Nanobody variants against a bacterial PIN domain-containing protein

The target is a bacterial PIN domain-containing protein: MKFLLDTHILLWWLGNDNRLTSNERAVITNPEHLIFVSAASIWEMSIKKSLGKLSTPDNLLIVLKENNFQVLGIAAEHGLAIADLPKHHKDPFDRMLIVQAQTEGLILISQDSKFSQYDVPLLVS

The starting nanobody, numbered sequentially along its chain: EVQLVESGGGLVQPGGSLRLSCAASGRTDSIPLMAWYRQAPGKGRELVAGINRGGRTNYADSVKGRFTISRDNAKNTLYLQMNSLRPEDTAVYYCAASTNLYQDQDNLGPGTFKYWGQGTLVTVSS

This is the structural model for those sequences.
Amino acid sequence: MKFLLDTHILLWWLGNDNRLTSNERAVITNPEHLIFVSAASIWEMSIKKSLGKLSTPDNLLIVLKENNFQVLGIAAEHGLAIADLPKHHKDPFDRMLIVQAQTEGLILISQDSKFSQYDVPLLVS
Amino acid sequence: EVQLVESGGGLVQPGGSLRLSCAASGRTDSIPLMAWYRQAPGKGRELVAGINRGGRTNYADSVKGRFTISRDNAKNTLYLQMNSLRPEDTAVYYCAASTNLYQDQDNLGPGTFKYWGQGTLVTVSS
């Protein structure tokens, strides 16, 4: 099965945060699962780091590799698909995650209730 | 494990000032985010102010310009300077801390914080 982490799920995983549920941990740790992290999440994290709102690992890409997380690039077709996405969510980074999950056939891992308003596969907690 | 102990609460007249302190002990070598919350009688806990290890602060709208959060990373101590106190500031004030290094300061809720103090009462009354 193929999963896409939202930005906060990634941050909670990296920081061993108790808000990450046991089911989410079990899915992420399963060696038969492919776990993706979007370049959109990396971009969002980089912006927040530059503003002093977030600390990140200095070697983030190496840390992702060590966790067996694959980085998902943003393709032109992902960018085009944004135009047709309903406007339930306004955050451009979260909107990109939704489109990527739809386009690439990924199950989105998130606790954001707004994602349930979209036709996108979601991990049931 | 992190233990948090608040002090400095008390009775003060409207317009007065108080300074709260929160001493952190235990595994305090990395506490990236600390905050003050308050709970008035019959209400839920609400964020008052937060501060990260780099010194970036955020405040509830109701306290901006009157309260100042600060921290001494060497002493693992959090402070709240409360000026121009009002009766509606009457509450139990709680110190909170997170040990997750990768906290998004724009996404603060009570679930952000694993560690809580027992609270210190502030009463603003004539």

All structures and binding effects here are computed estimates that no experiment has tested.

Q: Does L101P leave binding unchanged?

A: No, predicted binding goes up. In the binder's CDR3 loop, leucine only grazes target S55, while proline also grazes target G15. Contacts explain little, as some hydrogen bonds elsewhere disappear, but proline may stiffen the loop in a useful shape. This design becomes the parent sequence.

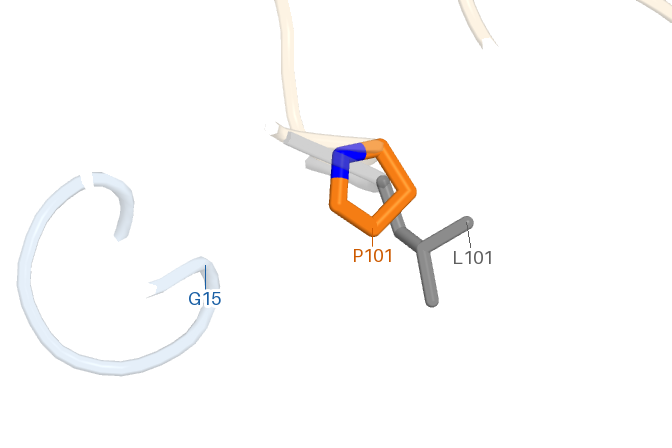
L101P beside target G15, with the old side chain gray, the new one orange and target residues blue. Dashes in these pictures mark polar contacts in a single prediction; a bond that most other predictions lack is treated as absent in the text.

Q: Is the Y102S+Q103Y design a stronger binder?

A: No, it is predicted to be far weaker, with no reliable bound pose. Binder Y102 had rested against target L11, L14, G15 and S55 through P57, while binder Q103 hydrogen-bonded to target D17 and R19. Serine probably cannot cover that largely nonpolar patch, though either edit could be responsible. The parent sequence stays.

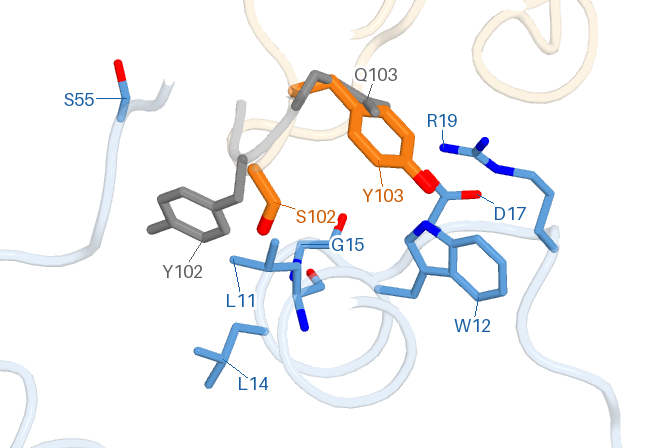
Y102S+Q103Y overlaid on the parent pose, near target L14, G15, D17 and R19.

Q: Does Y102T+D104Y gain or lose affinity for the target?

A: It loses a great deal of predicted affinity and cannot be placed with confidence. The binder gives up both the ring at 102 and the D104 carboxylate that paired with target K48. Either loss could matter, and neither edit is kept.

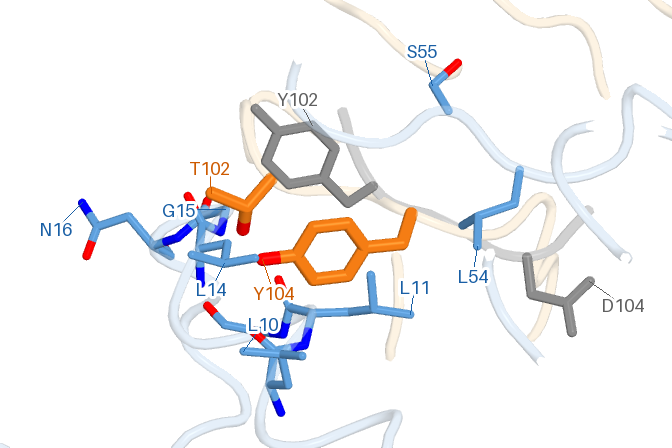
Y102T+D104Y overlaid on the parent pose, near target L11, L14, L54 and S55.

Q: How does P101T+Y102R compare with the parent sequence?

A: It is expected to underperform badly, and no dependable complex emerges. Threonine may loosen the binder's loop, while arginine brings a charge to where tyrosine met target L14 and P57. Their effects cannot be separated, and both are dropped.

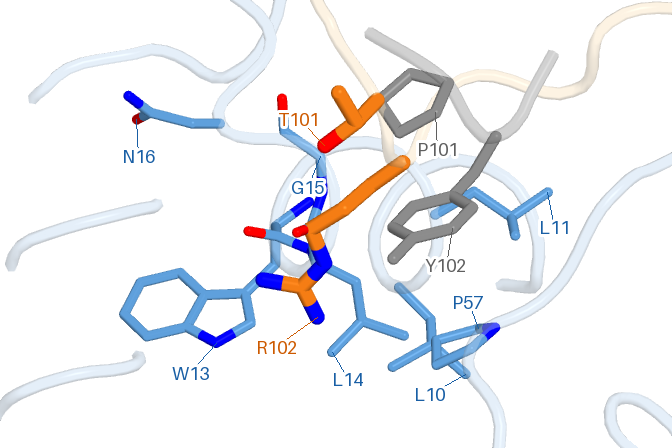
P101T+Y102R overlaid on the parent pose, near target L11, L14, G15 and P57.

Q: Good or bad for binding: N100G?

A: Very bad, by prediction, with the pose left uncertain. Binder N100 had nestled against target G15 and D17, hydrogen-bonding to the latter. Glycine removes the amide and frees the backbone, which plausibly costs CDR3 both an anchor and its shape. Asparagine stays.

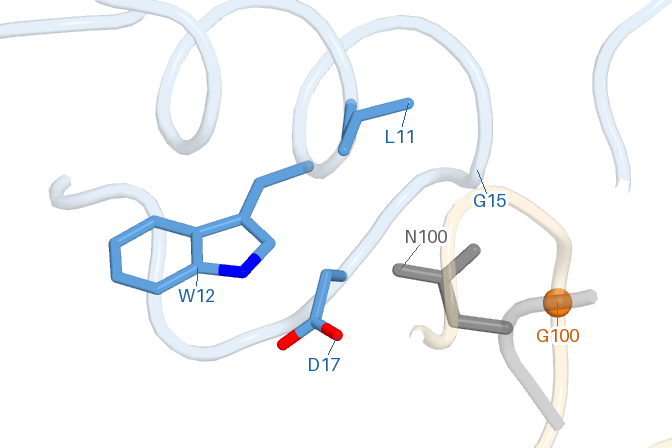
N100G overlaid on the parent pose, near target L11, W12, G15 and D17.

Q: Does R56V+N107Y still hold onto the target as well as before?

A: Yes, and even better in the model. In CDR2, valine keeps contact with target G52 but gives up arginine's hydrogen bond to that backbone, which binder N52 now bonds instead. In CDR3, tyrosine trades a hydrogen bond to target H8 for packing against target H8 and W12. The added packing, or less positive charge near target K53, may help. Both edits enter the parent sequence.

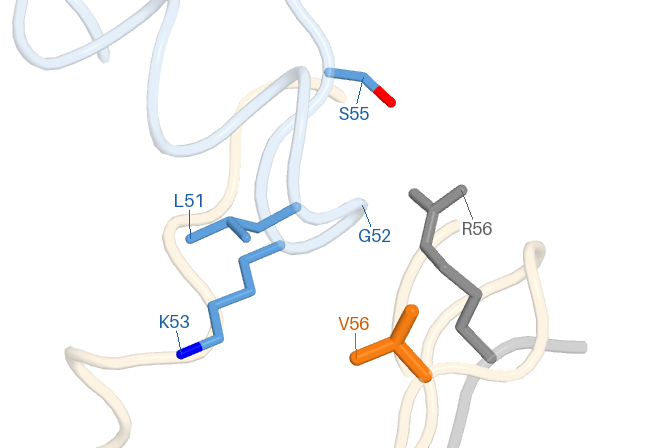
R56V beside target L51, G52, K53 and S55.

Q: Does L33V+G109S leave binding unchanged?

A: No, computed binding rises. Binder position 33, in CDR1, has no lasting target contact with either side chain, and the new serine in CDR3 only brushes target R19. The contacts do not account for the gain. Both edits carry forward.

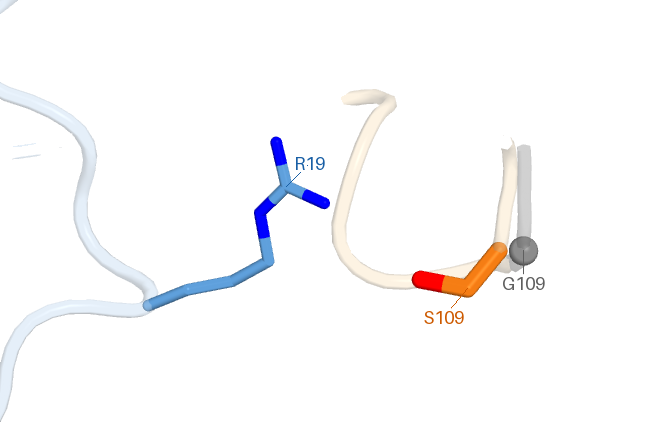
G109S beside target R19.

Q: Is the Y102F design a stronger binder?

A: No, it is modelled as much weaker. Phenylalanine still lies against target L14, G15, T56 and P57 but no longer reaches target L11, and binder D106 loses its salt bridge to target K48. Only a hydroxyl has gone, so that group may help seat the ring and the loop around it. Tyrosine stays.

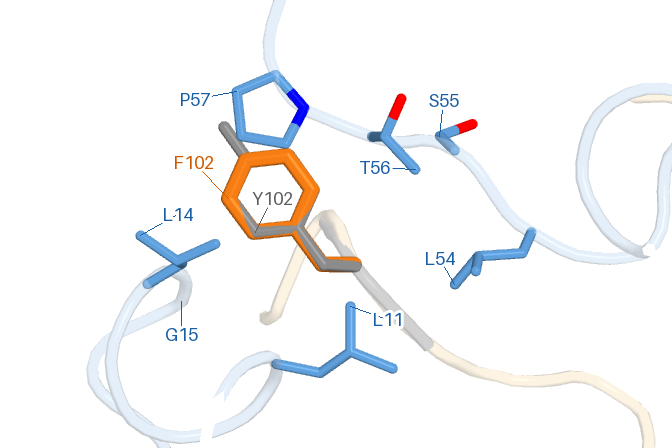
Y102F among target L11, L14, G15, T56 and P57.

Q: Does Q103V+Y107D gain or lose affinity?

A: It loses predicted affinity. Valine cannot keep glutamine's hydrogen bond to target R19 and only skims target K53 and L54. Aspartate hydrogen-bonds to target H8 but forfeits tyrosine's packing on target H8 and W12. The bridge from binder D106 to target K48 also goes. Any of these could contribute, and the parent sequence stands.

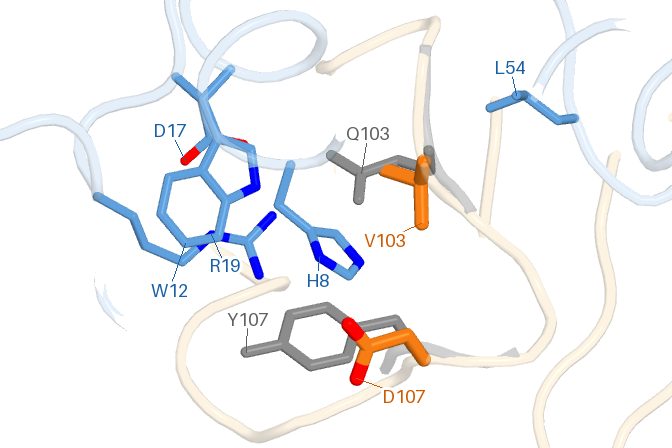
Q103V+Y107D with target H8, W12, D17, R19 and L54.

Q: Good or bad for binding: N52Y+D104F?

A: Bad, by a wide predicted margin. Tyrosine at binder 52 loses the hydrogen bond to the backbone of target G52 and finds no steady partner. Phenylalanine touches target H8, L11, K48 and L54, but cannot reproduce aspartate's hydrogen bond to H8 or salt bridge with K48. Broader packing apparently fails to repay the polar losses, so neither edit is retained.

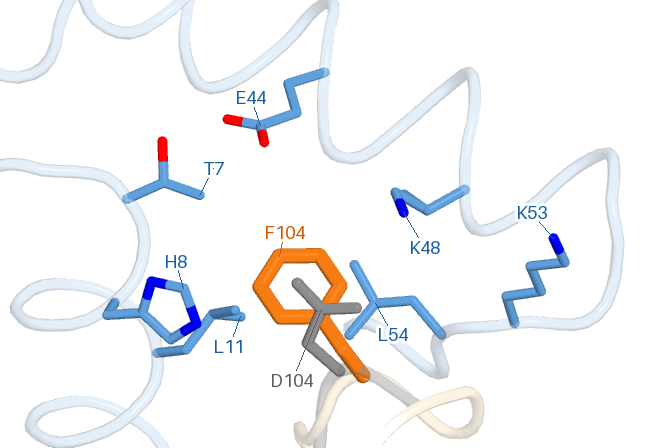
D104F among target H8, L11, K48 and L54.

Q: Does V56I+Q103F still hold onto the target as well as before?

A: No, it is predicted to hold on far less well. Isoleucine meets target G52 as valine did. Phenylalanine leaves target R19 for target K53, L54 and S55, adding a backbone hydrogen bond with S55. Meanwhile, packing is lost between binder N100 and target D17, and between binder D106 and target K53. The ring may pull CDR3 out of register, though its effect is not isolated. The parent sequence remains.

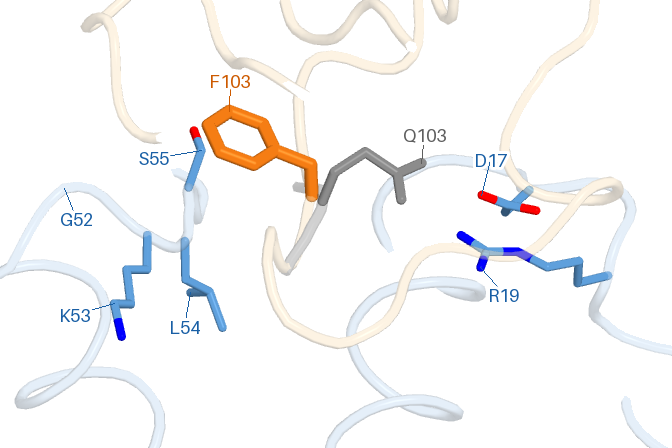
Q103F with target D17, R19, K53, L54 and S55.

Q: Does N100S+D104N leave binding unchanged?

A: No, predicted binding falls steeply, with no trustworthy pose. Binder N100 had hydrogen-bonded to target D17 and the backbone of target L11, and serine may be too short to do so. Asparagine at 104 keeps aspartate's shape but lacks the charge that attracts target K48. Both edits are set aside.

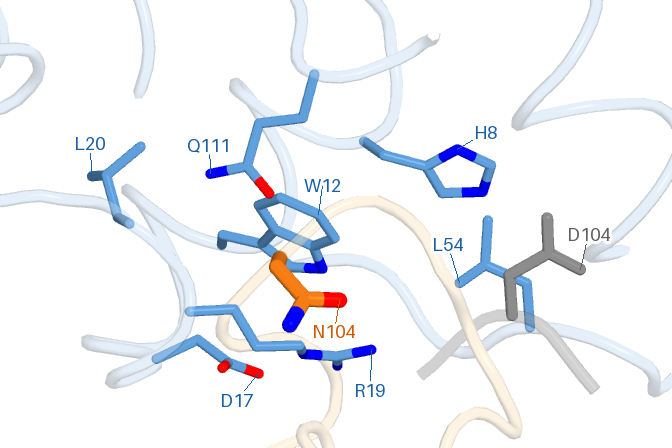
D104N overlaid on the parent pose, with target H8, W12, R19 and L54.

Q: Is the N52S+G111W design a stronger binder?

A: No, it is expected to be far weaker. Serine loses the hydrogen bond to the backbone of target G52. In the current parent sequence, the backbone of binder G111 hydrogen-bonds to target R19, whereas tryptophan leans against that arginine, as binder T112 now does too. Either lost bond could underlie the drop, and the design is discarded.

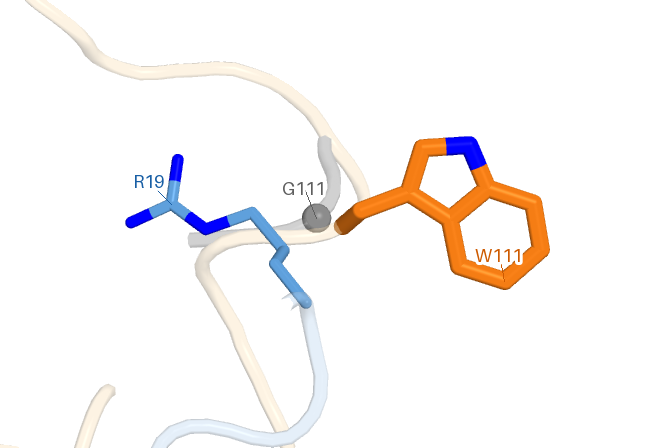
G111W beside target R19.

Q: Does N100P+D106M gain or lose affinity?

A: It loses heavily in predicted affinity, and its placement is unresolved. Proline removes the amide that served target D17 and constrains the backbone. Methionine cannot form the salt bridges that binder D106 made with target K48 and K53. Both sides of CDR3's grip may suffer, and neither edit is kept.

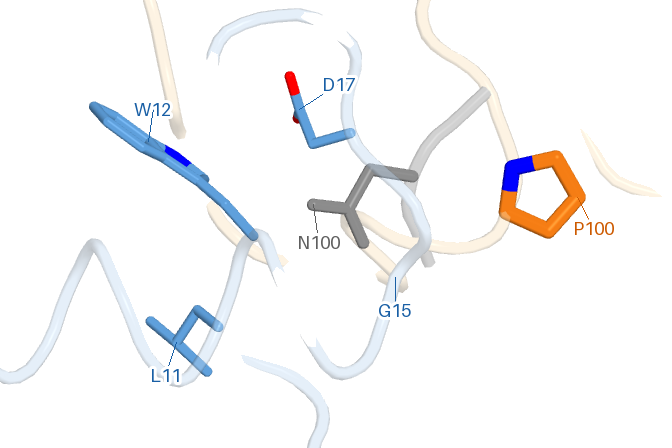
N100P overlaid on the parent pose, near target L11, W12, G15 and D17.

Q: How does V56Y+Y107N compare with the parent sequence?

A: It is predicted to outperform it. Tyrosine at binder 56 covers target K53 as well as G52, while the restored asparagine at 107 stays against target H8 but lets go of W12. An uncharged ring suits lysine's long side chain and may explain the gain, although the edits are only seen together. Both carry forward.

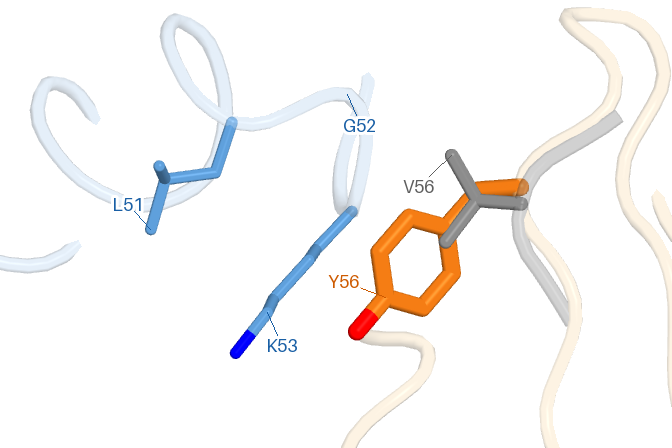
V56Y beside target L51, G52 and K53.

Q: What does N52D do to this binder, compared with the parent sequence?

A: It is predicted to underperform by a large margin. Asparagine's amide can donate a hydrogen bond to the backbone of target G52, but aspartate has no such donor and makes only glancing contact. Binder D104 also loses its hydrogen bond to target H8, binder N107 its packing there, and binder D106 its bridge to target K48. This suggests that the CDR2 contact helps position CDR3. Asparagine stays.

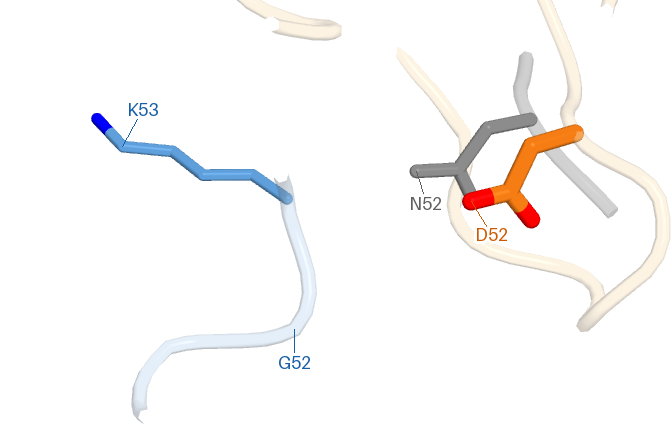
N52D beside target G52 and K53.

The best design overall carries L33V+R56Y+L101P+G109S, has a confidently modelled interface, and is predicted to bind far better than the start: EVQLVESGGGLVQPGGSLRLSCAASGRTDSIPVMAWYRQAPGKGRELVAGINRGGYTNYADSVKGRFTISRDNAKNTLYLQMNSLRPEDTAVYYCAASTNPYQDQDNLSPGTFKYWGQGTLVTVSS

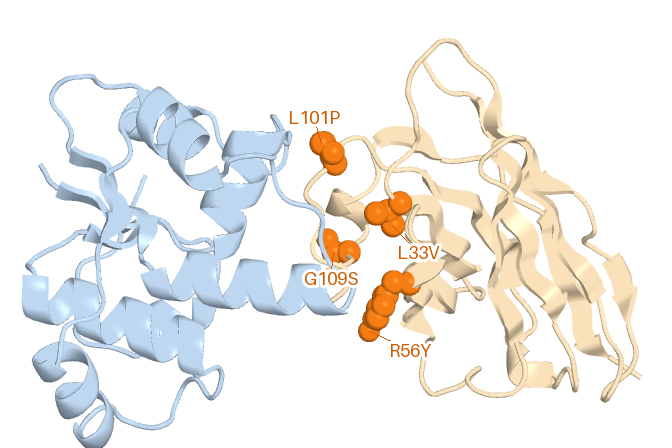
The whole final complex, with the target pale blue, the binder pale orange and side chains that differ from the start as orange spheres.

The predictions favor a binder whose CDR3 carries most of the interface. It has asparagine at 100 for target G15 and D17, tyrosine at 102 for the patch around target L14 and P57, and glutamine at 103 for target R19. Aspartates at 104 and 106 meet target K48 and K53, although the evidence for 103, 104 and 106 comes from paired edits. Binder Q105 and T112, never varied, add hydrogen bonds to target K53 and R19 respectively, and proline suits binder position 101.

In CDR2, the predictions favor asparagine at 52 to bond with the target backbone and an uncharged side chain at 56, with tyrosine in the best design. Binder position 107 accommodates asparagine or tyrosine. They disfavor trading the polar anchors at 52, 100, 103, 104 and 106 for hydrophobic bulk, and they warn against assuming that a similar side chain will do, since Y102F and N52D each sharply weaken predicted binding on their own.